Designing a minibinder for a bacterial SET domain-containing protein-lysine N-methyltransferase

Target sequence: MSEASQQPMGQRFYPDTIPPFEYEPTRDRFSIPADPRFGEGVVSLVPFSKGDIVFAFTGFFSAQVTQFSLQVRKDLHLHDPYFYGKILHSCQPNTRVYPGKRQFIAVRSIEPGQYVTMDYAQTEDFLFRTFECGCGSRRCRGFVTGKKQRNPAAKQPILHPGYIPLPAVIGESMRTG

Starting binder: MKITEKFLMTLVYNKDEDIPEEVLDEVLDVLKSDPDTVVHDPPNYNDDGEEVVEIRFYRVEKE

This is the structural model for those sequences.
């Protein structure tokens, strides 16, 4: 039994079919605004310090990269259409994901109003979509690919729209990369 | 969409341990061979309140 109290203003991102769990994201702590330049992104509404658990997550396994998937090992991914699939990339991120513990940990301070970011290349062999980076960091790599995507000429994923697994019942978000 | 036959197998592990590689191999094999089976990694807690890793296999029916 989780000791975490559900707060009335802590509306969940995950559906009621998933039991509440410790450190899950809630709408009093995060929002997902859309920006015309890069689409949806997760913004923190509360501060975090380096080392804090920013949030814990859940998902369902996929043999294929999806728009909202996180690679957990070679050829196996965890799909979350509700929350972390909308975490933006930064070449100097403020979090690091630990898939074994199902947690994102702050690697530096996060102030209210800042985007929560990760470096997609730290986990992903292949991205759903490679893209030009708009993170604005001083060490920005300019173009973001998965670890094994060494050909920057690949502008769009090869994924064909006619074979979308069960995760396709989730809503699509605007993709900016 | 409606989930009708939802519970084929549950594997439970201590949260402080990585999921065994052979279990992940089986998950991948199921995903490749049976596209109608959903494999979910929900949070769960045993009767003592300890967090466990539970991998659940569902079948989804399209209606």
């Amino acid at each position: 039994m989780s000791e975490a109290s559900q707060q009335p203003m802590g509306q969940r991102f995950y559906p009621d079919t998933i039991p509440p769990f410790e450190y899950e994201p809630t709408r009093d702590r995060f929002s997902i605004p859309a920006d015309p330049r890069f689409g949806e992104g997760v913004v923190s509404l509360v501060p975090f310090s380096k080392g804090d658990i920013v949030f814990a997550f859940t998902g369902f396994f996929s043999a294929q990269v999806t728009q909202f998937s996180l690679q957990v090992r070679k050829d196996l991914h965890l799909h979350d259409p509700y929350f972390y699939g909308k975490i933006l990339h930064s070449c100097q991120p403020n979090t690091r994901v630990y898939p074994g513990k199902r947690q994102f940990i702050a690697v530096r301070s996060i102030e209210p109003g800042q985007y929560v970011t990760m470096d997609y290349a730290q986990t992903e062999d292949f991205l759903f979509r490679t893209f030009e980076c708009g993170c604005g960091s001083r060490r920005c790599r300019g173009f973001v690919t998965g670890k094994k995507q060494r050909n920057p000429a690949a502008k769009q994923p090869i994924l064909h729209p006619g074979y979308i697994p069960l995760p396709a019942v989730i809503g699509e978000s605007m993709r900016t990369g | 969409m409606k989930i009708t036959e939802k519970f084929l197998m549950t594997l439970v592990y201590n949260k402080d341990e990585d999921i065994p590689e052979e279990v992940l191999d089986e998950v991948l094999d199921v995903l490749k061979s049976d596209p109608d089976t959903v494999v979910h990694d929900p949070p769960n807690y045993n009767d003592d309140g300890e967090e466990v890793v539970e991998i659940r296999f569902y079948r989804v029916e399209k209606e």

All structures here are modeled, so every effect on binding is a prediction, not a measurement.

Q: In the starting binder, helical Leu28 grazes target Leu76 and its neighbors, and Tyr45 grazes target Phe21. Asp41, in the second strand, hydrogen-bonds to target Thr58 and Gly59, touches Phe61 and forms a salt bridge with Arg102. Should I expect p.Leu28Phe+p.Asp41Asn+p.Tyr45Leu to boost binding?

A: No, expect a decline. The model cannot place this candidate reliably. Losing Asp41's charge may matter, but the three changes cannot be separated. The starting binder remains the running best.

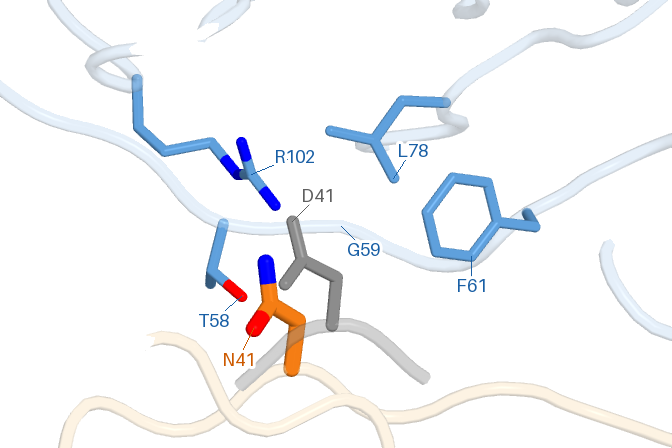
p.Asp41Asn, overlaid on the earlier pose near target Thr58, Gly59 and Arg102, with the old side chain gray, the new one orange and target residues blue. The close-ups each come from a single predicted structure, whose polar contacts are dashed; the discussion ignores those that don't recur across predictions.

Q: The binder's helix rests Leu31 against target Phe61 and Ser62. If the p.Leu31Ala variant were made, would it lose grip?

A: Yes, its predicted grip loosens, and it is dropped. No dependable pose emerges. Alanine is probably too short to cover the aromatic ring.

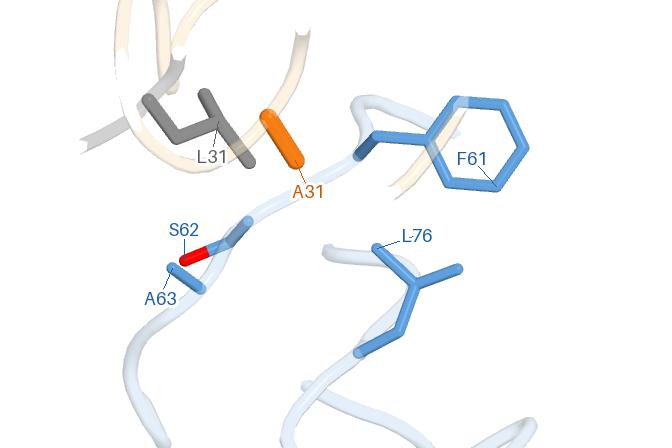
p.Leu31Ala beside target Phe61 and Ser62.

Q: Binder loop residue Ile19 only brushes target Phe61 and Arg102. Weaker or stronger: the binder with p.Ile19Gln?

A: Neither, by prediction, so the running best stands. The binder repositions and Gln19 finds no lasting partner, suggesting that isoleucine contributes little here.

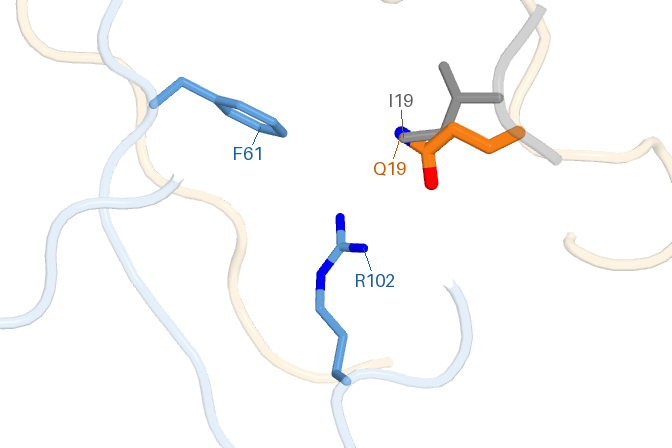
p.Ile19Gln near target Phe61 and Arg102.

Q: Val53, in the binder's third strand, lightly touches target Arg102. How would p.Val53Ile change the interaction?

A: It is predicted to strengthen it greatly, making this the running best. Ile53 still just grazes Arg102, so its own contact explains little. Elsewhere, binder Leu28 settles against target Leu76, and Asp41 gains hydrogen bonds to target Thr58 and Gly59. The extra carbon may steady the binder's fold.

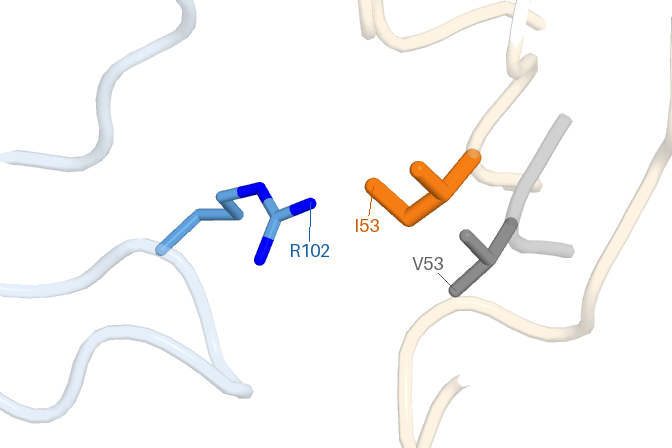
p.Val53Ile beside target Arg102.

Q: Besides those hydrogen bonds and its salt bridge, binder Asp41 now contacts target Phe61 and Leu78. Is binding impaired by p.Asp41Pro?

A: Yes, severely in the model, which finds no reliable pose, and the change is discarded. Proline lacks both the charge and a backbone NH, and likely disrupts strand pairing with target Gly59.

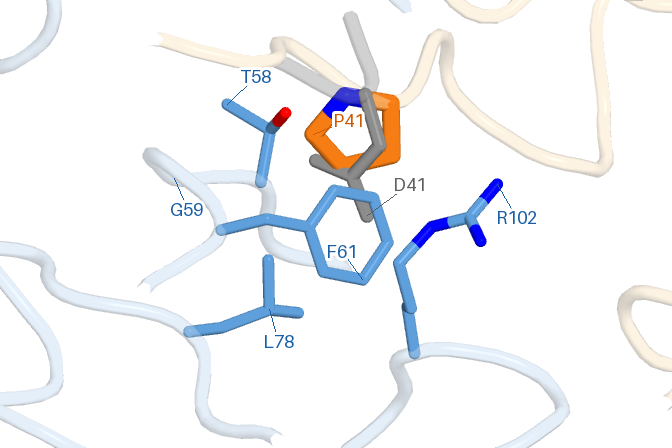
p.Asp41Pro near target Thr58, Gly59 and Arg102.

Q: Glu51, in the binder's third strand, lies near target Glu22, another negative residue. Should I expect p.Glu51Asp to boost binding?

A: No, expect a decline; Glu51 stays. Asp51 holds no contact and the binder moves. Its Tyr13 gains a hydrogen bond to target Arg102, but Lys15 loses its salt bridge to target Glu22, and Asp41 loses its recently gained hydrogen bonds. Shortening the side chain seems to unsettle the surrounding interface.

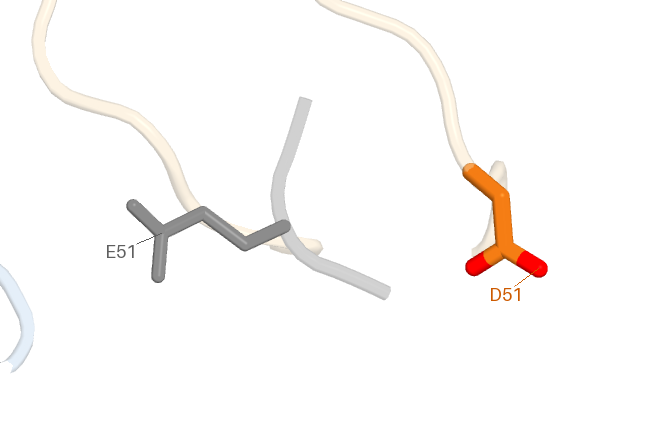
p.Glu51Asp, with the old binder overlaid on the new pose and no target residue close enough to draw.

Q: Pro42, in the binder's second strand, skims target Thr58. If the p.Pro42Tyr variant were made, would it lose grip?

A: No, its predicted grip tightens, and it becomes the running best. Tyr42 lies against target Pro19 and hydrogen-bonds to the backbone of Thr17. A long aromatic side chain with a polar tip plausibly suits this loop. Binder Glu51 and Ile53 also nestle against target Phe21 and Arg102, respectively, although Asp41 gives up some hydrogen bonding.

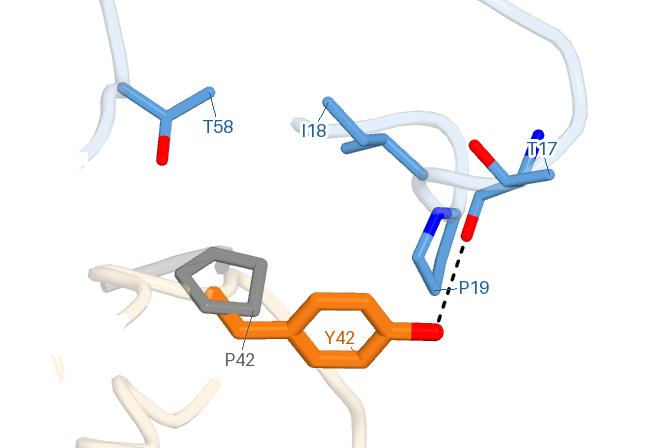
p.Pro42Tyr beside target Thr17 and Pro19.

Q: The binder's helical Asp25 forms a salt bridge with target Arg73, its strand residue Pro43 contacts target Ile18, Phe21 and Thr58, and its Lys62 has no partner. Weaker or stronger: the binder with p.Asp25Gln+p.Pro43Leu+p.Lys62His?

A: Much weaker, by prediction, and it is set aside. Gln25 keeps only a hydrogen bond to target Arg73, Leu43 trades target Ile18 and Thr58 for Arg102, and His62 stays unengaged. Binder Tyr42 also loses its hydrogen bond. Either the lost charge or the lost proline fit could be responsible.

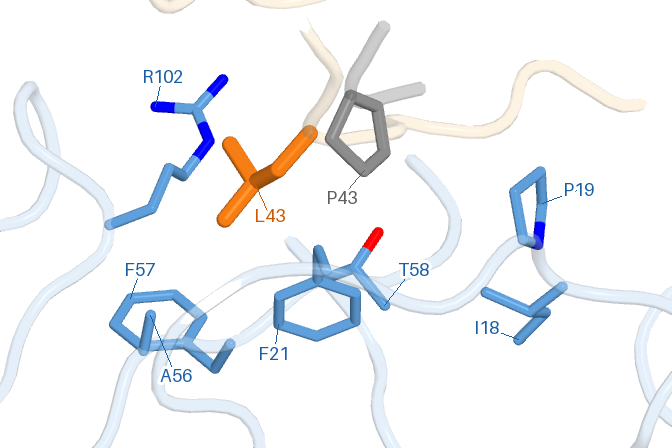
p.Pro43Leu among target Ile18, Phe21, Thr58 and Arg102.

Q: Leu24, on the binder's helix, sits against target Phe61, Arg73 and Leu76. How would p.Leu24Met change the interaction?

A: It likely wouldn't change it, so Leu24 stays. Methionine reaches the same partners, suggesting that this patch accepts either nonpolar side chain.

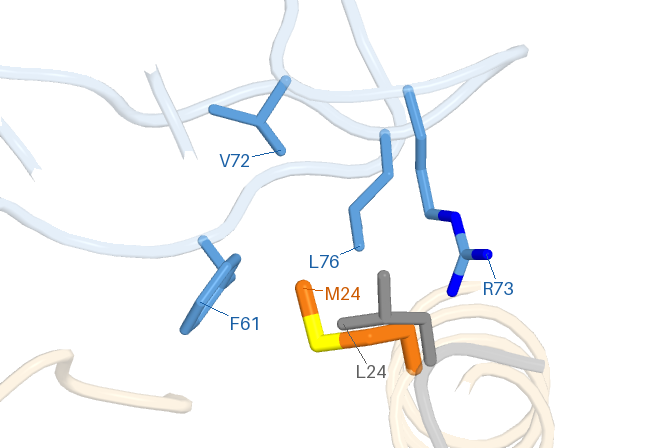
p.Leu24Met against target Phe61, Arg73 and Leu76.

Q: Binder Ile3, in the first strand, makes no lasting contact, Asp25 pairs with target Arg73, and Leu31 covers target Phe61 and Ser62. Is binding impaired by p.Ile3Lys+p.Asp25Glu+p.Leu31Lys?

A: Yes, a large loss is predicted, and the candidate is dropped. Lys3 has no partner and Glu25 preserves the salt bridge, but Lys31 only grazes leucine's former partners. Given the alanine result, position 31 is a likely culprit, though Lys3 might also disturb the fold.

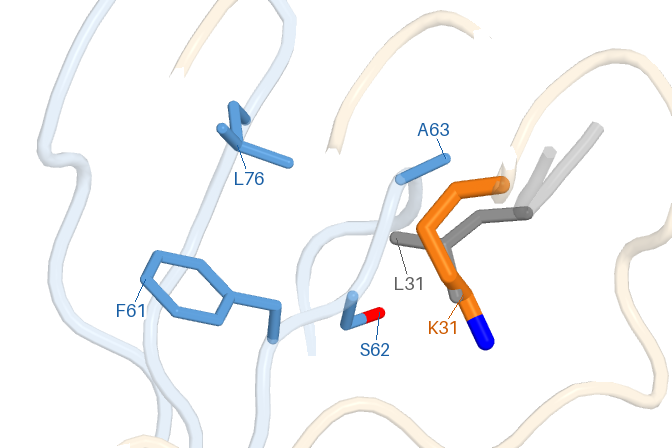
p.Leu31Lys near target Phe61, Ser62 and Ala63.

Q: Binder strand residues Asn14 and Thr37 have no regular partners. Asp41 bonds through its backbone to target Thr58 and Gly59, touches Phe61 and Leu78, and pairs with Arg102. Should I expect p.Asn14Ser+p.Thr37Ile+p.Asp41Leu to boost binding?

A: Yes, a boost is likely, and all three changes enter the running best. Leu41 gives up the salt bridge but keeps the backbone bonds and its contact with target Phe61, Leu78 and Arg102. Binder Lys15 gains a backbone hydrogen bond to that arginine. Leucine may suit this largely nonpolar site, but Ser14 and Ile37, though unengaged, could help indirectly.

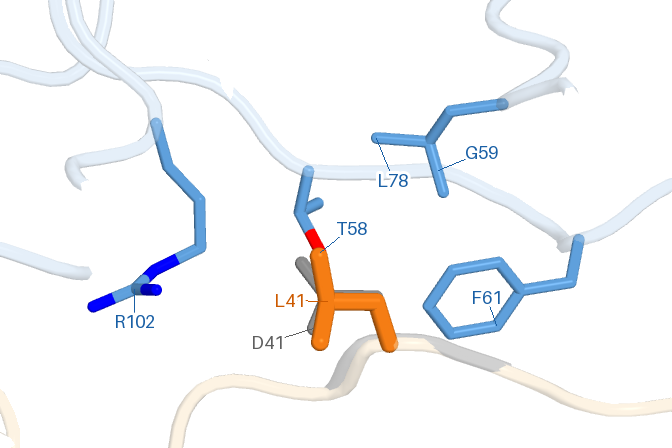
p.Asp41Leu near target Phe61, Leu78 and Arg102, with the old binder overlaid on the new pose.

Q: In the binder's strands, Glu5 brushes target Val169 and Met174, and Val39 meets target Phe61 with both backbone and side chain. Glu51 touches target Phe21 and hydrogen-bonds to Glu22's backbone. If the p.Glu5Met+p.Val39Gly+p.Glu51Ile variant were made, would it lose grip?

A: Yes, its predicted grip loosens sharply, so it is not kept. Met5 reaches target Ile170 and Met174, but Gly39 retains only its backbone bond and Ile51 disengages. Those losses probably outweigh the gain, and glycine may also loosen the strand.

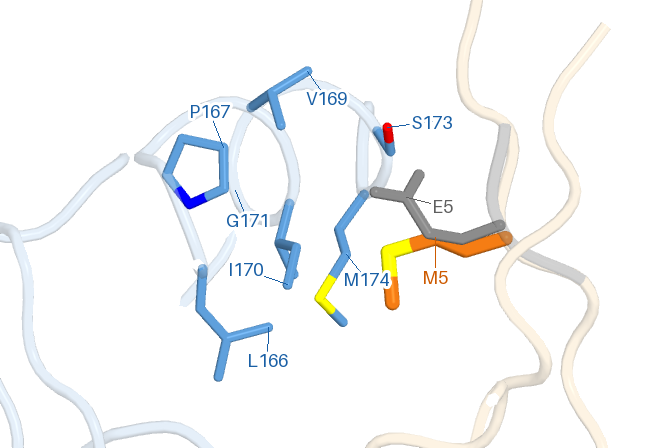
p.Glu5Met near target Val169, Ile170 and Met174.

Q: Binder loop residue Asp18 grazes target Gly100. In the strands, Tyr45 hydrogen-bonds to target Pro20's backbone and Ile55 leans on target Phe61. Weaker or stronger: the binder with p.Asp18Glu+p.Tyr45Asp+p.Ile55Pro?

A: Far weaker in the model, and the running best stands. Glu18 reaches target Gly100 and Lys101, but Asp45 and Pro55 lose contact as the binder repositions. A strand distorted by proline is one possible cause, and the missing tyrosine is another.

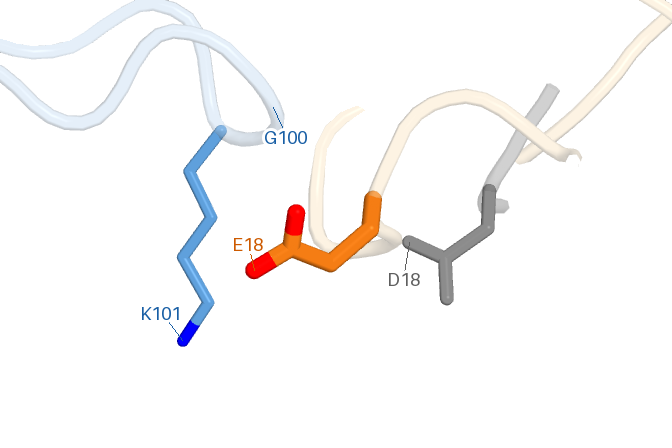
p.Asp18Glu beside target Gly100 and Lys101.

Q: Binder Val39 bonds to the backbone of target Phe61 and touches its side chain. How would p.Val39Leu change the interaction?

A: It likely wouldn't change it, and valine is retained. Leu39 keeps both contacts, so the extra bulk seems tolerated without adding much.

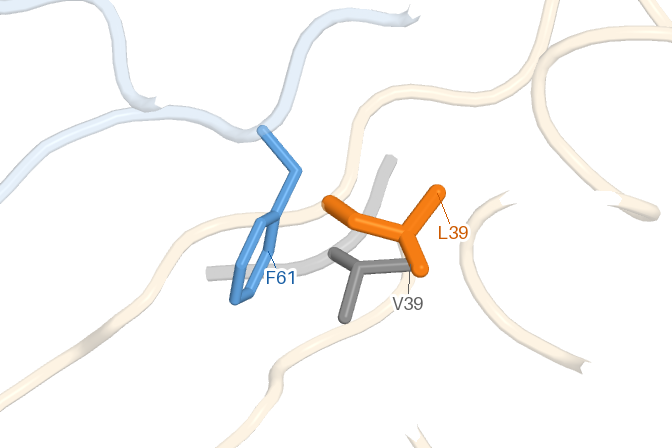
p.Val39Leu against target Phe61.

Q: Binder Leu41 sits among target Phe61, Leu78 and Arg102 while its backbone bonds to Thr58 and Gly59. Is binding impaired by p.Leu41Ser?

A: Yes, it is predicted to be impaired, so leucine stays. Ser41 keeps the backbone bonds and adds a hydrogen bond to target Thr58, but loses Leu78 and Arg102. This single change suggests that filling the site matters more than the added polar bond.

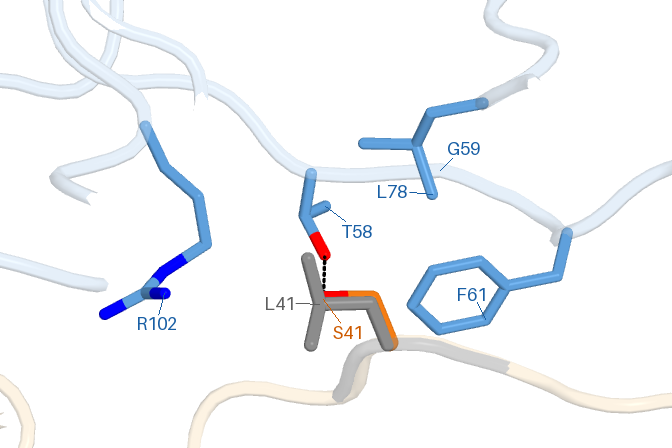
p.Leu41Ser among target Thr58, Phe61, Leu78 and Arg102.

Q: Binder loop residue Lys15 forms a salt bridge with target Glu22 and a backbone hydrogen bond to target Arg102, which binder Leu41 and Ile53 also touch. Should I expect p.Lys15Glu+p.Leu41Val+p.Ile53Val to boost binding?

A: No, expect a decline; the candidate is dropped. Glu15 loses both bonds, and Val41 falls short of target Arg102, although Val53 still touches it. Charge reversal, reduced bulk and undoing the earlier gain at position 53 could each contribute.

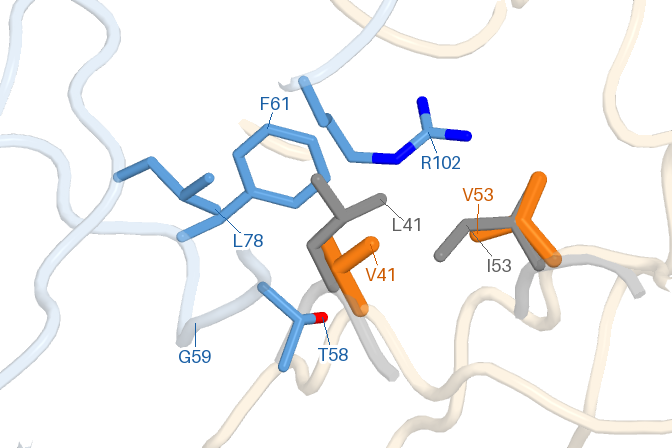
p.Leu41Val+p.Ile53Val near target Phe61, Leu78 and Arg102.

The overall best carries p.Asn14Ser+p.Thr37Ile+p.Asp41Leu+p.Pro42Tyr+p.Val53Ile. It is predicted to bind far better than the starting binder, with a confidently modeled interface.

Final binder: MKITEKFLMTLVYSKDEDIPEEVLDEVLDVLKSDPDIVVHLYPNYNDDGEEVIEIRFYRVEKE

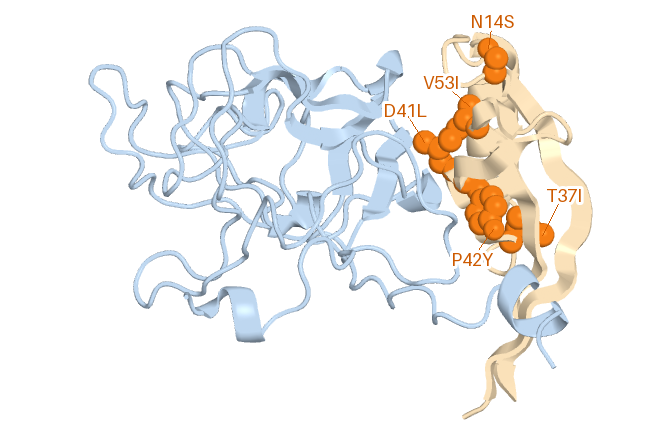
The final complex, with the target pale blue, the binder pale orange and side chains that differ from the start as orange spheres.

The predictions favor a binder strand that pairs with target Thr58, Gly59 and Phe61 through positions 39 and 41, with leucine at 41 reaching target Leu78 and Arg102. They favor nonpolar cover for target Phe61 and Leu76 from binder positions 24, 28, 31, 39 and 55, with methionine tolerated at 24 and leucine at 39. Isoleucine is preferred at 53, and tyrosine at 42 for target Thr17 and Pro19. The best model also keeps binder Pro43, Tyr45 and Glu51 along the target loop around Phe21, Lys15 opposite target Glu22, and acidic residues at 21 and 25 opposite target Arg73.

The predictions argue against proline or serine at 41, alanine at 31 and aspartate at 51. Less certainly, because they come with other changes, they disfavor lysine at 31, glycine at 39, proline at 55 and charge reversal at 15.